# Fitting a minibinder to an acidic surface

How can a small protein grip a surface crowded with negative charge? Aspartate and glutamate are comfortable in water, and covering them costs energy that new contacts must repay. The site considered here, on a DUF4240 domain-containing protein from Xanthocytophaga flavus, mixes these acids with tyrosines and small nonpolar patches.

The target sequence is: MTEPQFWQVVEEACQYTGNIPFQHTDLKASHLIDTLSNFNKEDIIDFERILQIKVIEARQHYNVSALYEIIDGPGISDDCYLYFLYALIAQGQKIVDTALYHPDTLAPVLEPTSDIDAECFMYIADEAFEKRFGTSAPEEEYPRNQVEDMELPVSSKRIGQQWEYDDLPVRFPTLWQKFKRD

The starting minibinder, 67 residues with three helices, is: MKTAYSLYWALRRELRELFGPDVDRLALVRAVRAAARRLNGGRRRYDDEEFARILREIRRELRELKR

Folding the sequences together gives this model.
Amino acid sequence: MTEPQFWQVVEEACQYTGNIPFQHTDLKASHLIDTLSNFNKEDIIDFERILQIKVIEARQHYNVSALYEIIDGPGISDDCYLYFLYALIAQGQKIVDTALYHPDTLAPVLEPTSDIDAECFMYIADEAFEKRFGTSAPEEEYPRNQVEDMELPVSSKRIGQQWEYDDLPVRFPTLWQKFKRD
Amino acid sequence: MKTAYSLYWALRRELRELFGPDVDRLALVRAVRAAARRLNGGRRRYDDEEFARILREIRRELRELKR
């Protein structure tokens, strides 16, 4: 599986759920599991590998942590932030790129009720693998375990402009006005 | 930290054995989330001890069901 094919299957799940950003996360996951369960083992493992790489890339950008601080902060926990990163990837390449470089323009598609917790995406490849090959496969063959044994880029390198909390209203005024804490 | 989806993942095989292989995945996920919410005062995240306790309590309830 290539990176363009990864985005194609993610974006097909978005289309299946009506192209409504940050909604229907569990239904998107179910569609992806069904789609991937028709793929060979290497492609399912590649989906997991590319997914983890995309999460790492999004985590490098200061804009993404700024976005999350505004919509769900203060007091970002590492686990809730991780689930948000999966939620971004689940929306497809265009929304991810917007979050990386122009996050304030996401304000029209984000609401206080938006579905920003996509923990289920962490298990998509494993669920698809299990659906295709059954439950008798050794645990070490599961996509998450295969990818865990790989040397993925685990970088602390940050990209973009660092921010302090007081910078956010000026740098991201549309998001701040919509999500400001009363 | 663990969540209700971590509980679903741990229980997925037991749930399908009990309710059949054709049971709706979303129905199982929602049922586990509801049970976890009931058993943990609405908290979304669990440390290892809380996770183990909640998982044992759900397993006990599943054993009491007849199919």

Every structure and every effect on binding described here is computed rather than measured. Each design introduces mutations into the incumbent, the best binder so far.

## The two contacting helices and the N-terminal loop

What happens when the starting binder takes W9F, R25G, L26F and R45I together? The modelled interaction gets weaker, so the start remains the incumbent. There, binder W9 lies against target Y123, D126 and E127, while binder R25 hydrogen-bonds to target S30 and the D26 backbone and forms a salt bridge with E127. Binder L26 touches target D26 and L27, and binder R45 touches target D79 and C80. The mutant cannot be placed reliably, and no single mutation can be blamed.

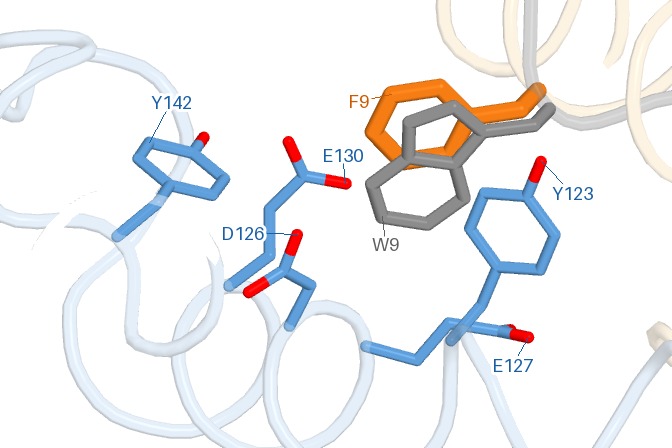
W9F overlaid on the earlier pose, with the old side chain gray, the new one orange and target Y123, D126 and E127 blue. Here and below, any dashes link polar atoms that lie close in one sampled model; the description keeps to bonds found in a majority of the models.

How does T3H fare alone? It is predicted to boost binding and is carried forward. Like threonine, this loop histidine rests on target Y83 and E119, but its side chain hydrogen-bonds to target D117 instead of E119. The backbones of binder H3 and S6 now bond to target E119. The longer side chain may help by reaching a second acid while the backbone holds the first.

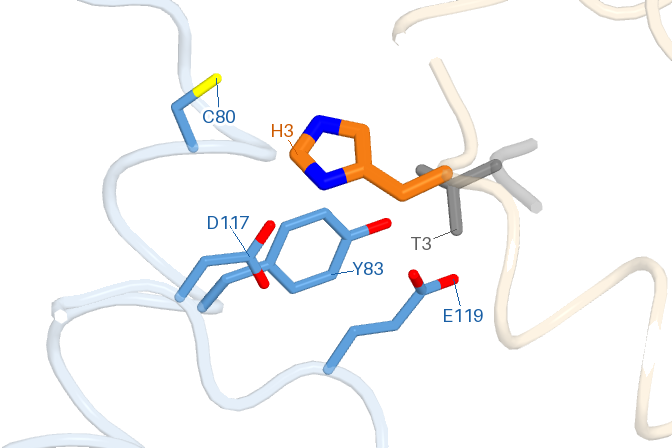
T3H beside target C80, Y83, D117 and E119.

What if M1Q, Y5D, L26M and R33L are added? They are predicted to destabilize the complex severely and are dropped. In the incumbent, binder Y5 nestles against target E119, C120 and Y123 and hydrogen-bonds to E127. Binder M1 contacts target D79 and Y83, while binder L26 and R33 both meet target D26. No dependable pose emerges, but putting an aspartate among acids and removing a salt bridge are both plausible costs.

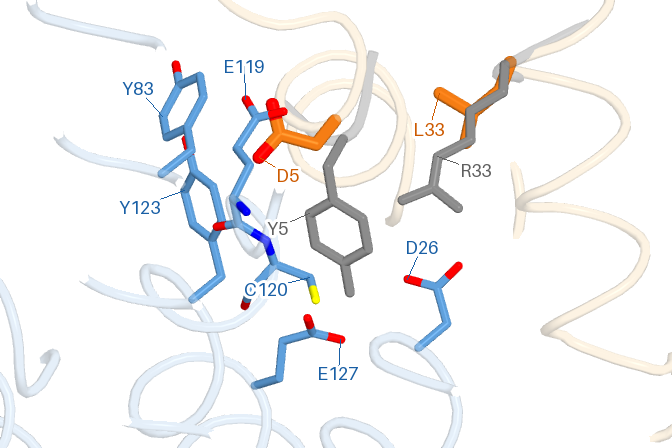
Y5D and R33L overlaid on the earlier pose, with target D26, E119, Y123 and E127.

How do two leucines, Y8L and R25L, suit the site? Predicted binding falls sharply, and the incumbent stays. Binder Y8 only grazes target E127, whereas binder R25 pairs with that acid, bonds to target S30 and leans on target I33. Leucine can make neither polar contact, so R25L is the likelier cause, although the mutant's position is uncertain.

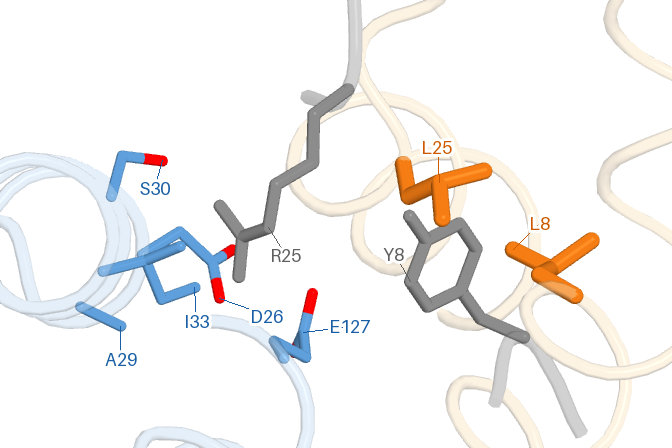
R25L and Y8L overlaid on the earlier pose, near target D26, S30, I33 and E127.

What comes of H3F with R33K? The pair is predicted to diminish binding and is set aside. Lysine preserves the salt bridge to target D26. Phenylalanine sits against target C80, Y83 and D117 but cannot supply histidine's side-chain hydrogen bond. Binder M1 and S6 also lose hydrogen bonds, suggesting that the trouble lies around the loop.

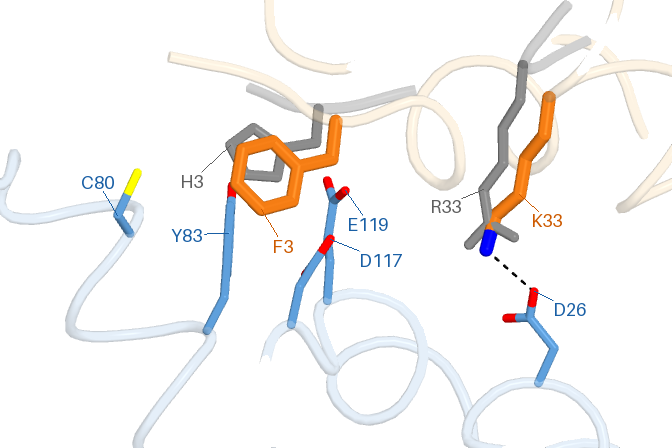
H3F and R33K with target D26, C80, Y83, D117 and E119.

And L26A with R33F, both on the second helix? This design is predicted to be damaging, leaving the incumbent in place. Alanine shortens the side chain that covers target D26 and L27, and phenylalanine removes the charge paired with target D26. Either loss could matter, and there is no trustworthy pose to inspect.

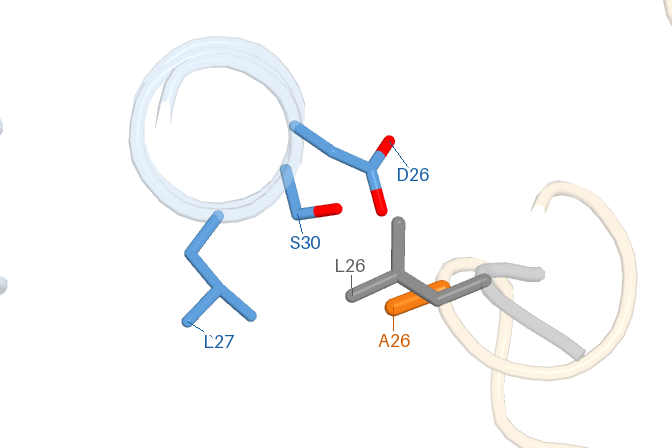
L26A near target D26, L27 and S30.

What do K2R, H3T, V29L and R33K do together? They are predicted to stabilize the complex, and this design becomes the incumbent. Binder L29 presses against target D26, which valine only brushes, and binder K33 keeps its salt bridge there. The restored threonine bonds to target E119 through both backbone and side chain, while binder position 2 stays peripheral. Farther off, binder R44 gains a salt bridge to target D117, and binder R45 to target D72 and D117. These gains may outweigh some lost contacts at binder M1 and S6, but they do not show that threonine itself beats histidine.

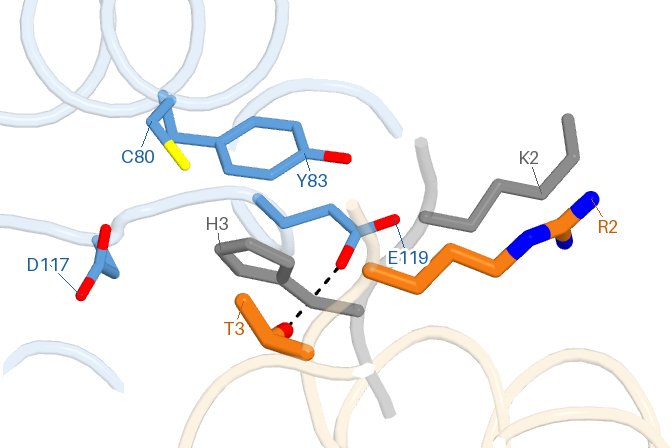
H3T and K2R beside target C80, Y83, D117 and E119.

## The arginine loop, the helix serine and the scaffold behind them

What does R45H do to the loop after the second helix? The modelled interaction weakens, so arginine stays. Histidine touches target C80 and Y83 and hydrogen-bonds to D117, but arginine's salt bridges to target D72 and D117 disappear, as does the bridge from binder R44. A shorter, mostly neutral side chain seems less suited to spanning these acids.

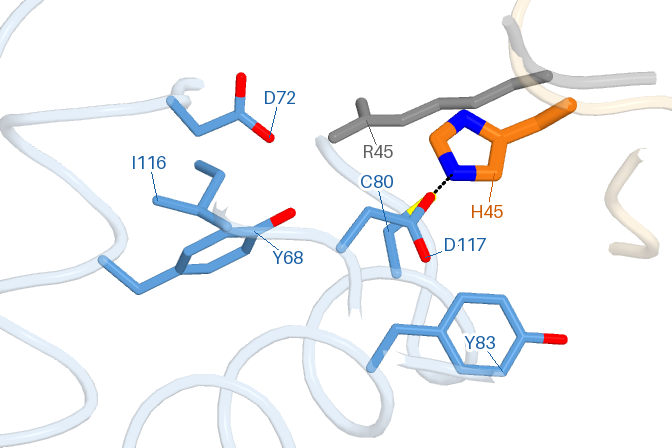
R45H among target D72, C80, Y83 and D117.

What is the effect of removing a hydroxyl with S6A? The mutation is predicted to diminish binding and is not kept. Serine hydrogen-bonds to target E119, whereas alanine hardly reaches it, and binder Y5 also loses its packing against that glutamate. The hydroxyl probably helps organize this corner of the interface.

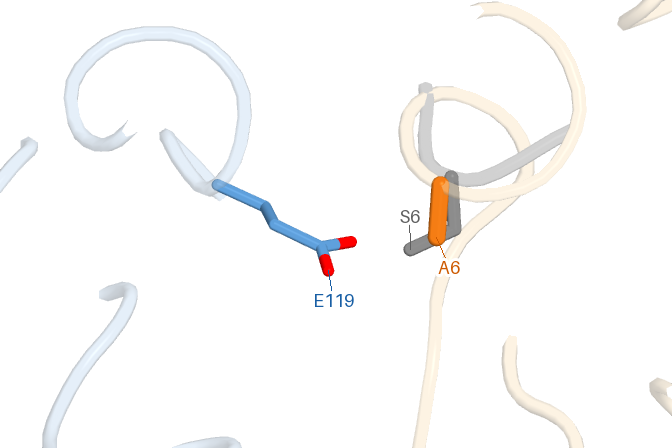
S6A next to target E119.

What about L18V, V23A, G42P and E50D? The modelled interaction gets stronger, and all four join the incumbent. None of these positions has a lasting contact with the target, before or after. Elsewhere, binder R25 gains a hydrogen bond to the target D26 backbone, and binder L26 settles onto target L27 and S30. A subtle adjustment of the scaffold is possible, but the contacts do not reveal which mutation helps, or how.

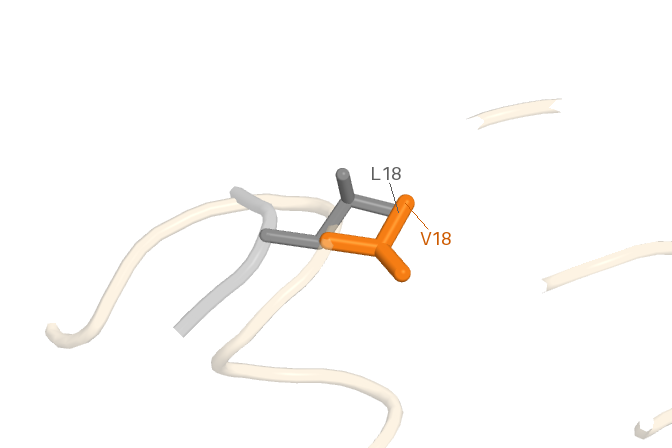
L18V, with no target residue close enough to draw.

How does S6A behave in this new background, alongside I54L? The pair is predicted to destabilize the complex and is discarded. The serine's bond and binder Y5's packing are again lost at target E119, and binder R44 loses its bridge to target D117. Binder position 54, on the third helix, makes no steady contact in either form.

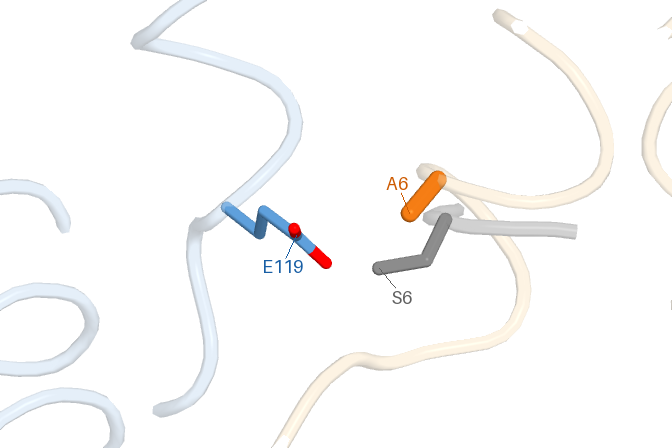
S6A with target E119.

What if S6A comes with A27E instead? Predicted binding declines, and the incumbent stands. Binder position 27 does not engage the target as either residue, while the same hydrogen bond and packing vanish at target E119. Given its effect alone, S6A is the simplest explanation.

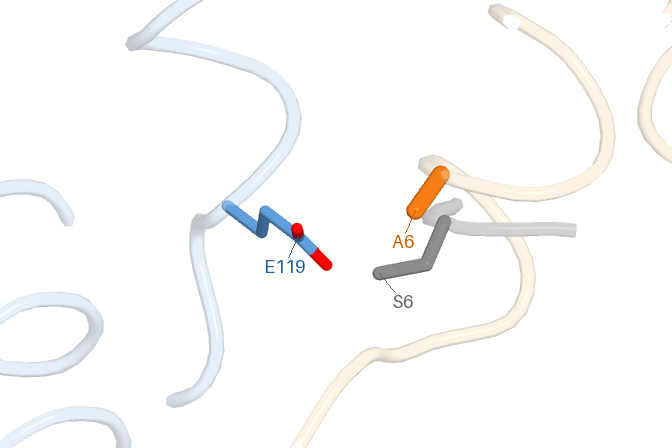
A close view of S6A and target E119.

## The helical face and its rim

What follows from R13G, R25M, L29V and R44I? They are predicted to be highly damaging and are rejected. The binder adopts a different pose. Its residue 25 leaves target D26, S30 and I33 to lie against target Y123, D126, E127 and Y142, and its residue 29 moves from target D26 to Y123. Glycine gives up salt bridges to target E130 and E139, and isoleucine trades those to target D72 and D117 for contact with D78 and D79. Losing three arginines may remove the charge pattern that orients the binder.

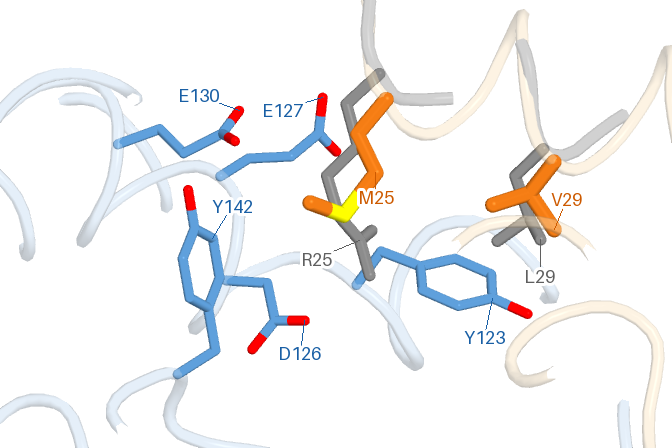
R25M and L29V, with the old binder overlaid on the new pose, near target Y123, D126, E127 and Y142.

How does the binder respond to M1F, R2Q, R13Y and R25G? The modelled interaction becomes far weaker, so none is retained. In the incumbent, binder M1 bonds to target D79 and Y83 through its backbone, and binder R2 only skims target Y83. Binder R13 and R25 both make salt bridges that their replacements cannot. No reliable pose is found, though the result fits the earlier designs lacking R25.

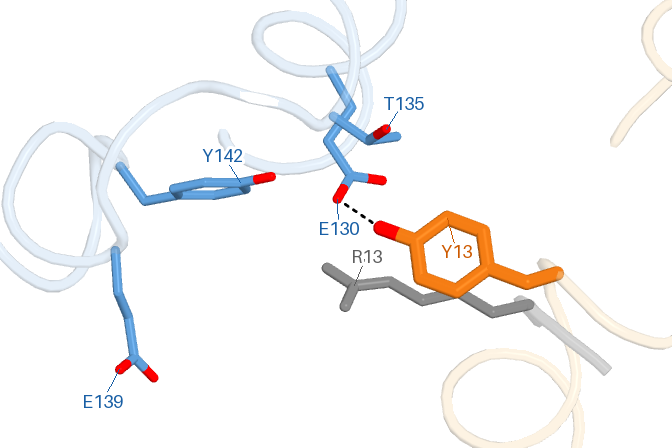
R13Y near target E130, T135, E139 and Y142.

What if one arginine is added and another removed, in M1G, S6R, R25M and I54L? This set is predicted to diminish binding greatly, and the incumbent is unchanged. Methionine cannot reproduce binder R25's polar contacts with target D26, S30 and E127, and arginine may be too bulky for the serine's place beside target E119. Both explanations are tentative, since the mutant has no well-defined placement.

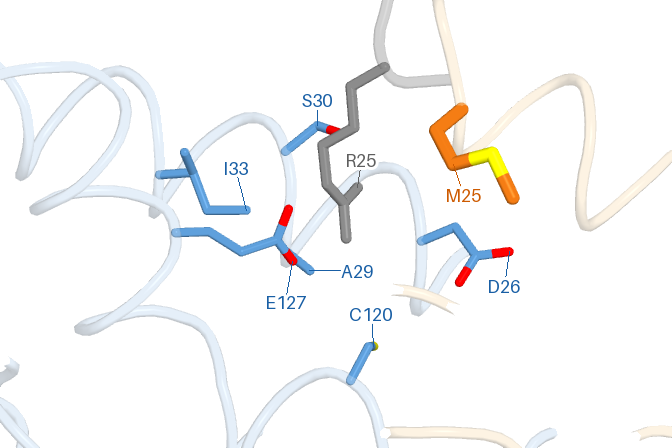
R25M overlaid on the earlier pose, with target D26, S30, I33 and E127.

What happens with R13L and I54L? The pair is predicted to be advantageous and is kept. Binder residue 13 exchanges its salt bridges to target E130 and E139 for packing against target T135, while binder residue 54 still has no steady target contact. Salt bridges at a watery rim may be worth little, and leucine has less flexibility to lose than arginine. Neither mutation is tested alone, however, so the credit cannot be divided.

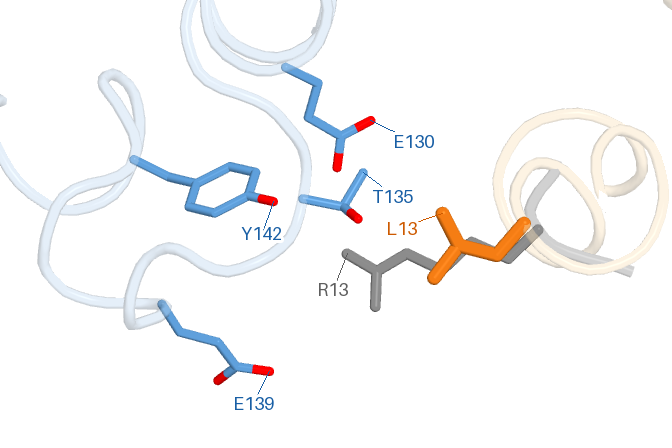
R13L near target E130, T135, E139 and Y142.

## The interface as a whole

This last design is the best overall, with far stronger predicted binding than the start and a confidently modelled interface. It carries K2R, R13L, L18V, V23A, V29L, R33K, G42P, E50D and I54L.

Its sequence is: MRTAYSLYWALRLELREVFGPDADRLALLRAVKAAARRLNGPRRRYDDEDFARLLREIRRELRELKR

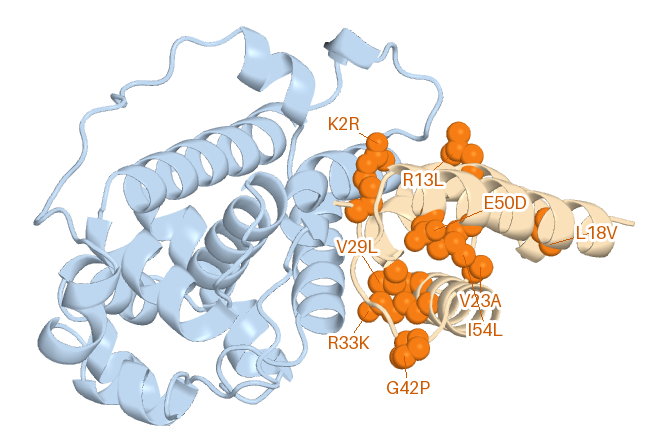
The final complex, with the target pale blue, the binder pale orange and side chains that differ from the start as orange spheres.

The predictions favor well-placed positive charges and hydrogen-bond donors. Single mutations support binder R45, which spans target D72 and D117, and the small hydroxyl of binder S6 beside target E119. Binder R25, linking target D26, S30 and E127, also appears central: every design replacing it has weaker predicted binding, although none changes it alone. Binder position 3 suits a hydrogen-bonding threonine or histidine, and position 33 can offer arginine or lysine to target D26.

Around these polar contacts, the favored designs lay the aromatic binder residues Y5 and W9 against target Y123 and E127, and the binder leucines at 26 and 29 around target D26. Binder R12 pairs with target E130, though it is never varied, while binder position 13 can do without a charge and rest a leucine on target T135. The predictions argue against stripping out the central arginines or the serine hydroxyl and, less directly, against shrinking the packing residues or pointing an acid into this already acidic surface.